Scientist: The target is an acyl carrier protein from Nocardia, and the binder is a 68-residue minibinder.

Target sequence: MVHSRRALTTAAVTAVAELLGVDETAVCTSAPFADLGLNSTQLARLTARLEDAMGVEVELSAIFDYPDIDQLVEYLAMR

Starting binder: ERLIAELSDAELRRSIREMLAYLERVRRAERRGGEAGAEELSPEELAAFNRQFNEVMRVYIARRAARQ

This is the structural model for those sequences.
Amino acid sequence: MVHSRRALTTAAVTAVAELLGVDETAVCTSAPFADLGLNSTQLARLTARLEDAMGVEVELSAIFDYPDIDQLVEYLAMR
Amino acid sequence: ERLIAELSDAELRRSIREMLAYLERVRRAERRGGEAGAEELSPEELAAFNRQFNEVMRVYIARRAARQ
Repeated sequence: MVHSRRALTTAAVTAVAELLGVDETAVCTSAPFADLGLNSTQLARLTARLEDAMGVEVELSAIFDYPDIDQLVEYLAMR
Repeated sequence: ERLIAELSDAELRRSIREMLAYLERVRRAERRGGEAGAEELSPEELAAFNRQFNEVMRVYIARRAARQ
């Protein structure tokens, strides 16, 4: 199944909001994950939640190469 | 205590690999039904790991931006 950028962004925003315990409107998709306040284990959980929610494979190293939601989603949508 | 910003690019990449290897083991153990492996860190060690991880990410991103 090919996932749209919108669907991937929605899944990522939902996952980040749940991991941080904040409302989804507080999640800036262009802010680096570190600036959002995610720690390392939360980032590992983010990748796992995206894999579970969307059926996409998300390697942990992608967080370093695509360090915000917008970049990560673009990567996941294009590969 | 050596600052992350003082690491060479090679040292920084090695640190990233080691930290990712640990996190991958944690992720894999969690998927096997939650029996944590023997490699689980104490609360103090985990806090230190997370501080180091955040600093490594910031330095890595900044160096990538500087290379444009």

Where do they meet?

Colleague: Two binder helices cover a mostly helical site. The target offers hydrophobic Leu43, Leu60, Ile63 and Phe64, polar Asn39, Ser40 and Thr41, and acidic Glu51 and Asp65. All structures and outcomes here are predictions, with no measured affinities behind them.

Scientist: Call the best design so far the parent sequence. What does the mutant L23M/E24R/R31Q/R64H do?

Colleague: Binder Leu23 touches target Ser40 and Thr41, Glu24 meets target Leu60, and Arg31 and Arg64 engage target Glu51 and Asp65, respectively. The mutant ranks far worse. It has no reliable placement, and no single edit can be blamed.

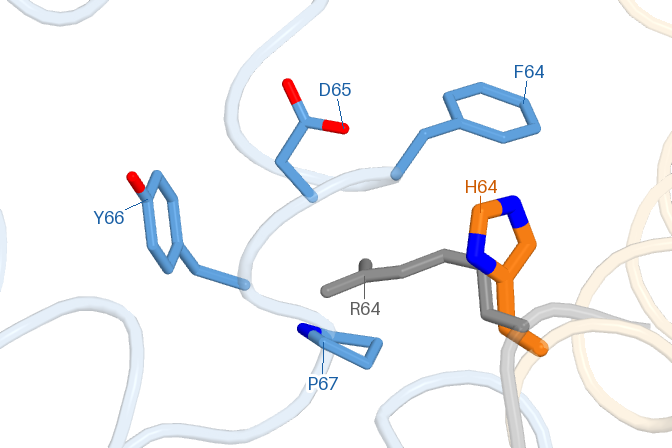
R64H overlaid on the parent's pose near target Phe64 and Asp65, with the old side chain gray, the new orange and target residues blue. Each close-up shows one of several predicted models, with close polar atoms joined by dashes; only those that persist from model to model count as bonds in the text.

Scientist: And V56M/Y60N?

Colleague: Val56 grazes target Phe64, while Tyr60 lies against it and hydrogen-bonds to target Asp65. The pair is predicted to diminish binding. The pose is uncertain, though losing the aromatic ring may contribute.

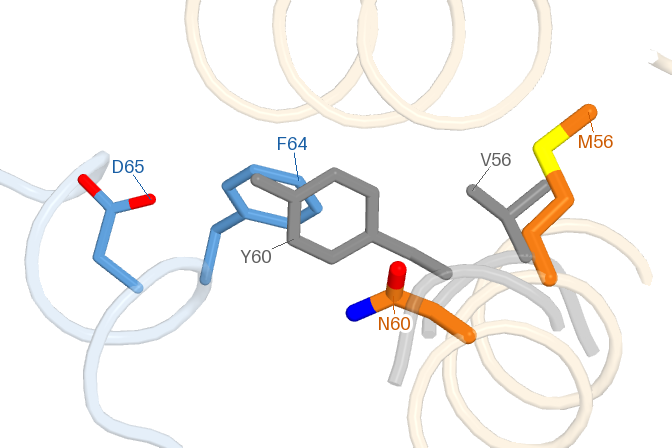
V56M/Y60N beside target Phe64 and Asp65.

Scientist: What about N50D?

Colleague: Asn50 touches target Asn39 and hydrogen-bonds to the backbone and side chain of target Ser40. The mutant ranks about the same and isn't kept. Aspartate preserves those contacts, probably because it also accepts hydrogen bonds, although binder Leu23 loses target Thr41.

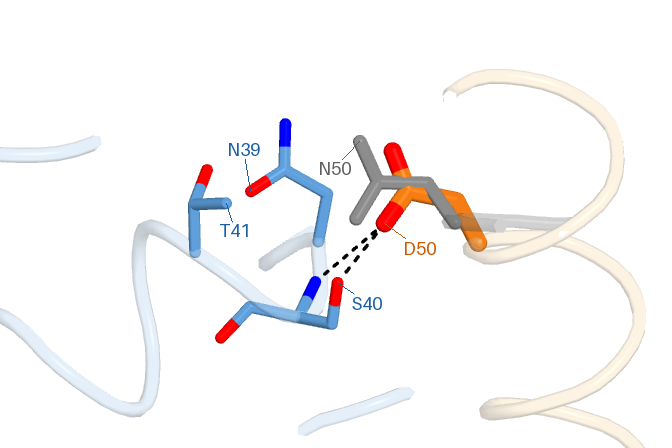
N50D with target Asn39, Ser40 and Thr41.

Scientist: How does E24L/F53L/Y60I/I61D fare?

Colleague: Glu24 meets target Leu60, Phe53 and Tyr60 share target Phe64, and Ile61 touches target Pro67. These edits are predicted to destabilize the complex greatly. No dependable pose emerges; removing two rings could strip hydrophobic contact.

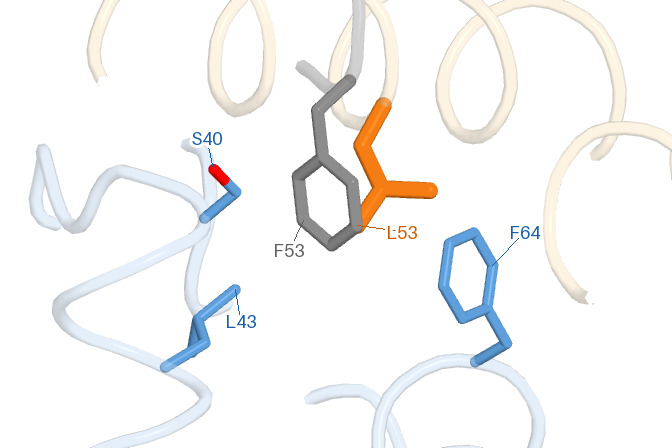
F53L overlaid on the parent's pose, with target Ser40, Leu43 and Phe64.

Scientist: And I16W/L23I/E24Q/N50T?

Colleague: Ile16 rests against target Phe64, Glu24 against target Leu60, and Leu23 and Asn50 against target Ser40. This mutant is far inferior by the score. Without a trustworthy pose, the cause stays unclear.

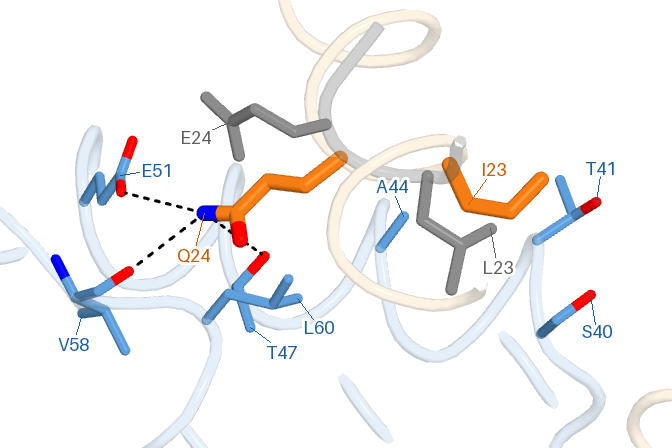
L23I/E24Q near target Ser40, Thr41 and Leu60.

Scientist: What does F53I do alone?

Colleague: Phe53 nestles among target Ser40, Leu43 and Phe64. The edit is expected to reduce affinity sharply. The placement is uncertain, but hydrophobicity alone seems insufficient: a smaller, branched side chain probably cannot fill the ring's space.

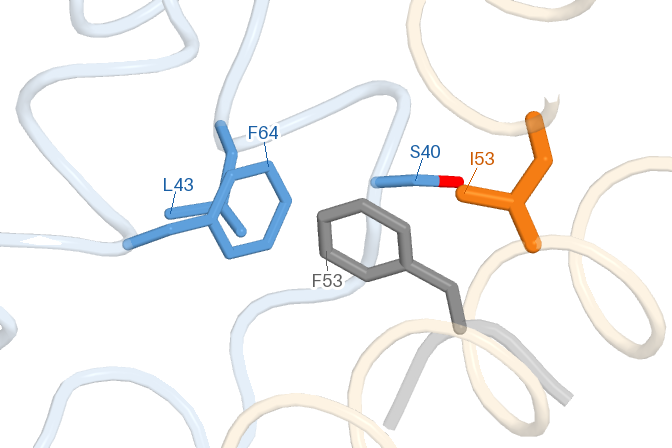
F53I among target Ser40, Leu43 and Phe64.

Scientist: And L23S?

Colleague: Leu23 covers target Ser40 and Thr41. Serine ranks far worse. No pose is convincing, but even these polar neighbors may favor leucine's bulk against their carbon atoms.

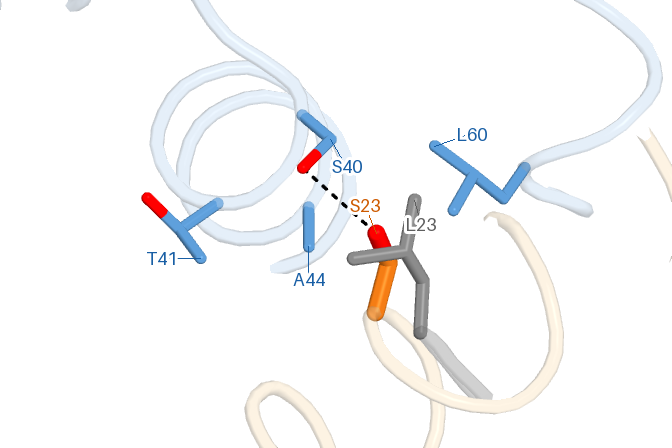
L23S with target Ser40, Thr41, Ala44 and Leu60.

Scientist: What happens with L20N/N50L?

Colleague: Leu20 contacts target Leu60, Ser61 and Phe64, and Asn50 bonds to target Ser40. The mutant is predicted to destabilize the complex. Its geometry is unresolved; lost hydrophobic contact or lost hydrogen bonding could be responsible.

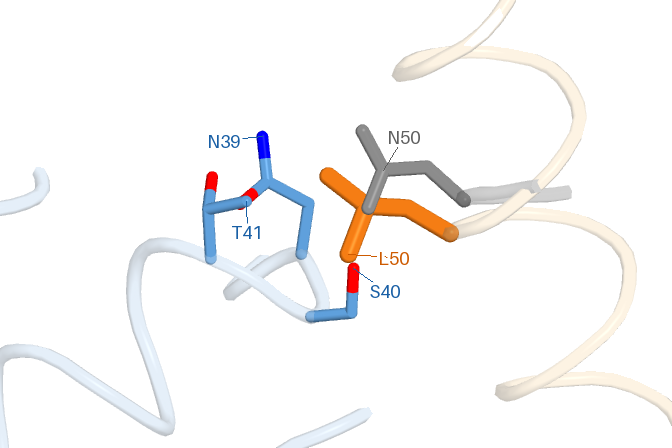
N50L overlaid on the parent's pose, with target Asn39, Ser40 and Thr41.

Scientist: And L20Y/L23Q/R31H/M57F?

Colleague: Leu20 and Met57 both meet target Phe64, Leu23 meets target Ser40, and Arg31 forms a salt bridge with target Glu51. The combination is predicted to diminish binding severely. It cannot be placed reliably, so crowding by the new rings is only one possibility.

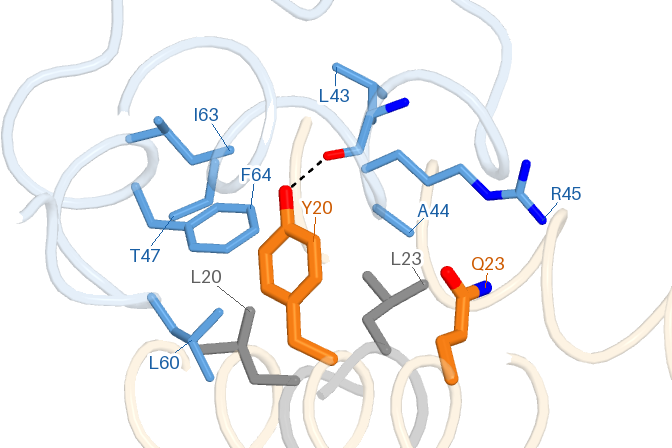
L20Y/L23Q near target Leu43, Leu60 and Phe64.

Scientist: What about I61Q?

Colleague: Ile61 leans on target Pro67. This edit is predicted to boost binding, and the mutant replaces the starting design as the parent sequence. Gln61 keeps that contact and hydrogen-bonds to the backbone of target Phe64, while binder Tyr60 gains packing against target Asp65. The amide probably helps by satisfying an exposed backbone group.

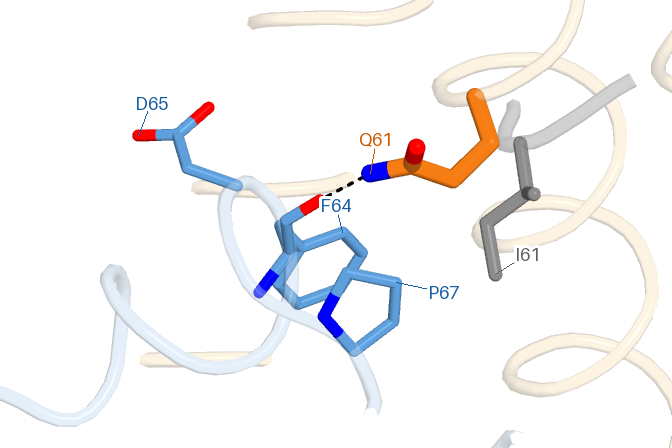
I61Q with target Phe64, Asp65 and Pro67.

Scientist: And N54I?

Colleague: Asn54 only brushes target Ala34. The ranking hardly moves, so the parent sequence stays. Ile54 settles against that alanine and binder Arg58 pairs with target Asp35, but contacts with target Thr41 and Arg49 are lost. The gains and losses may cancel.

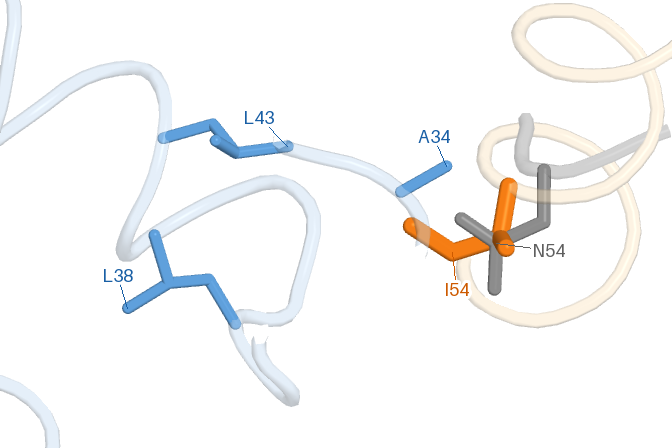
N54I near target Ala34, Leu38 and Leu43.

Scientist: How does R27K fare?

Colleague: Arg27 forms a salt bridge with target Glu51, hydrogen-bonds to target Thr47 and the Val58 backbone, and touches target Ala48 and Leu60. Lysine is superior by the score and is carried forward. It makes the same contacts, so they don't explain the gain.

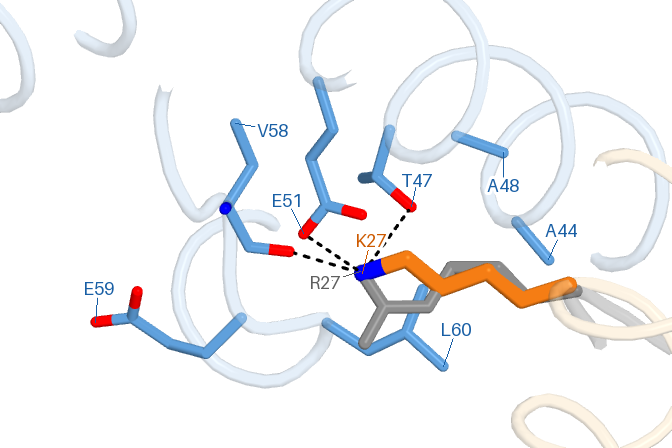
R27K among target Thr47, Glu51, Val58 and Leu60.

Scientist: And F49S?

Colleague: Phe49 sits against target Ser40. The edit is expected to reduce affinity greatly. Ser49 makes no lasting contact with the target, suggesting that the ring supplies necessary reach or supports neighboring binder side chains.

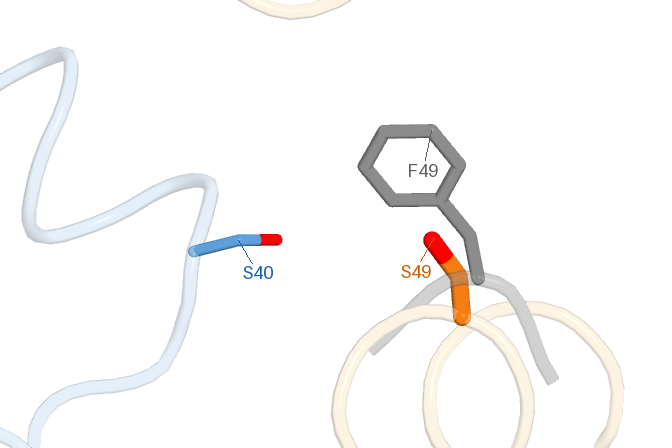
F49S beside target Ser40.

Scientist: What does E35G do?

Colleague: Binder Glu35 lies in a loop, without persistent target contact. Predicted binding is essentially unchanged, and the edit isn't kept. Glycine also stays clear of the target, which may be why so little changes.

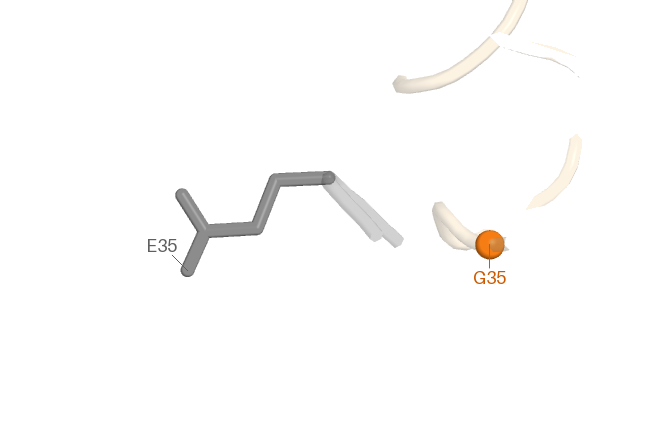
E35G with the old binder overlaid on the new pose and no target residue close enough to draw.

Scientist: And R28E/R64K?

Colleague: Arg28 has no regular target partner, while Arg64 holds target Asp65 through packing, a salt bridge and a backbone hydrogen bond. The pair is predicted to stabilize the complex, and both edits join the parent sequence. Glu28 stays off the interface, Lys64 keeps only the backbone bond here, and binder Glu30 gains contact with target Arg49. That doesn't clearly explain the gain, and neither edit can take sole credit.

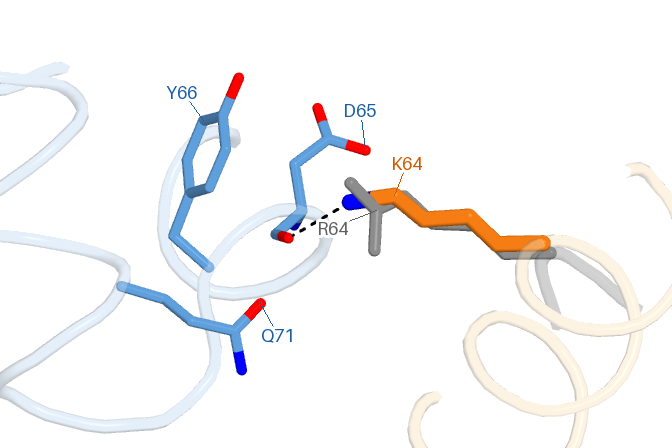
R64K near target Asp65, Tyr66 and Gln71.

Scientist: What about I16W/K27M?

Colleague: Ile16 touches target Phe64, and Lys27 links target Thr47, Glu51 and Val58. The mutant ranks far worse. Trp16 adds contact with target Ser61, while Met27 shifts to target Ala44 and Arg45. Losing lysine's charge and hydrogen bonds plausibly hurts, but tryptophan may too, since it also appears in an earlier low-ranking mutant.

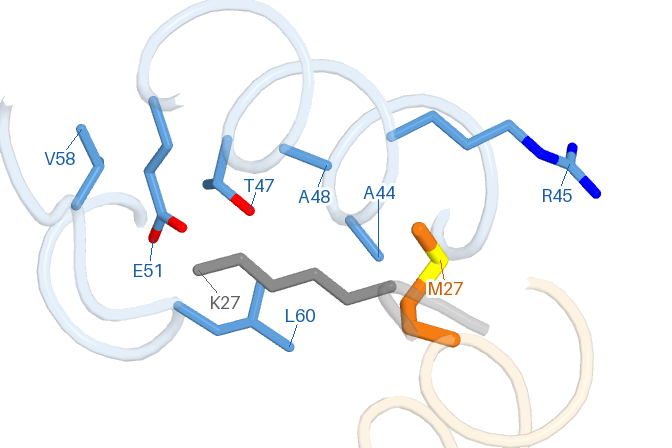
K27M with target Ala44, Arg45, Thr47 and Glu51.

Scientist: What does E18R do?

Colleague: Binder Glu18 makes no sustained target contact. The mutant ranks about level with the parent sequence and isn't kept. Arg18 finds no partner either, which probably makes the charge reversal harmless.

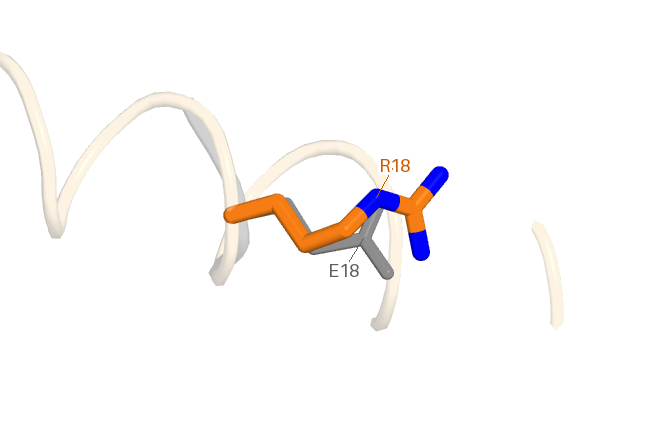
E18R, with no target residue close enough to draw.

Scientist: And L20K/E24S/N50H/M57R?

Colleague: In the parent sequence, Leu20 touches target Leu60 and Ser61, Glu24 meets target Leu60, Asn50 bonds to target Ser40, and Met57 covers target Ile63 and Phe64. Together the edits are expected to enhance affinity, and all are kept. Lys20 hydrogen-bonds to target Ser61, and both it and Arg57 lie against target Phe64. His50 retains a bond to target Ser40 and adds contact with target Thr41, while Ser24 scarcely reaches target Leu60. Binder Leu23 and Phe53 gain target Leu60 and Ile63, respectively. The long basic side chains may offer hydrocarbon surface while suiting an acidic target, though no edit is isolated.

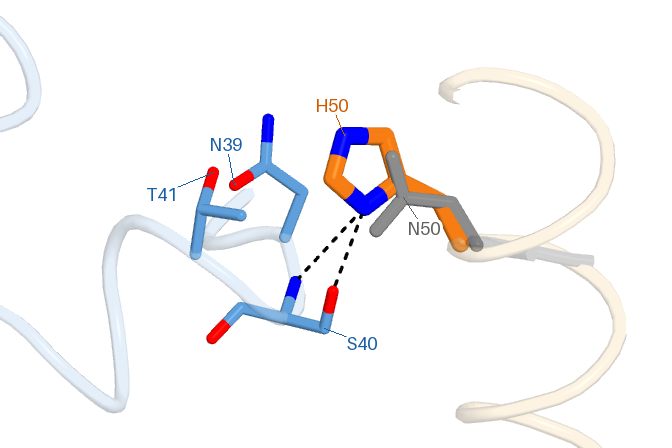
N50H with target Asn39, Ser40 and Thr41.

Scientist: Which design is best overall?

Colleague: The one carrying L20K/E24S/R27K/R28E/N50H/M57R/I61Q/R64K. It ranks far better than the start, and its interface is predicted with confidence.

Final binder: ERLIAELSDAELRRSIREMKAYLSRVKEAERRGGEAGAEELSPEELAAFHRQFNEVRRVYQARKAARQ

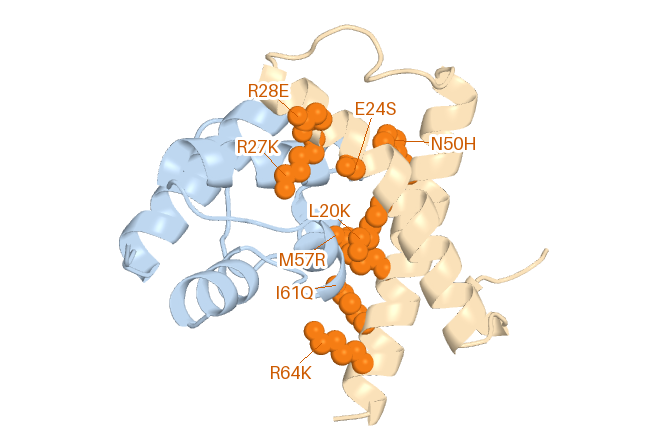
The final complex, with the target pale blue, the binder pale orange and side chains that differ from the start as orange spheres.

Scientist: What does this target want from a binder?

Colleague: The predictions favor bulky hydrophobic side chains at binder Leu23, Phe49 and Phe53 around target Ser40, with Phe53, Ile16 and Tyr60 meeting target Phe64. They favor lysine at binder position 27 facing target Glu51, and glutamine at 61 to reach the target backbone. Position 50 accommodates several side chains that hydrogen-bond to target Ser40. Long basic residues fit at 20, 57 and 64, at least alongside their companion edits. Avoid serine at 23 or 49 and isoleucine at 53. Be wary, too, of removing the Tyr60 ring or the charge at 27, although that evidence comes only from combined edits.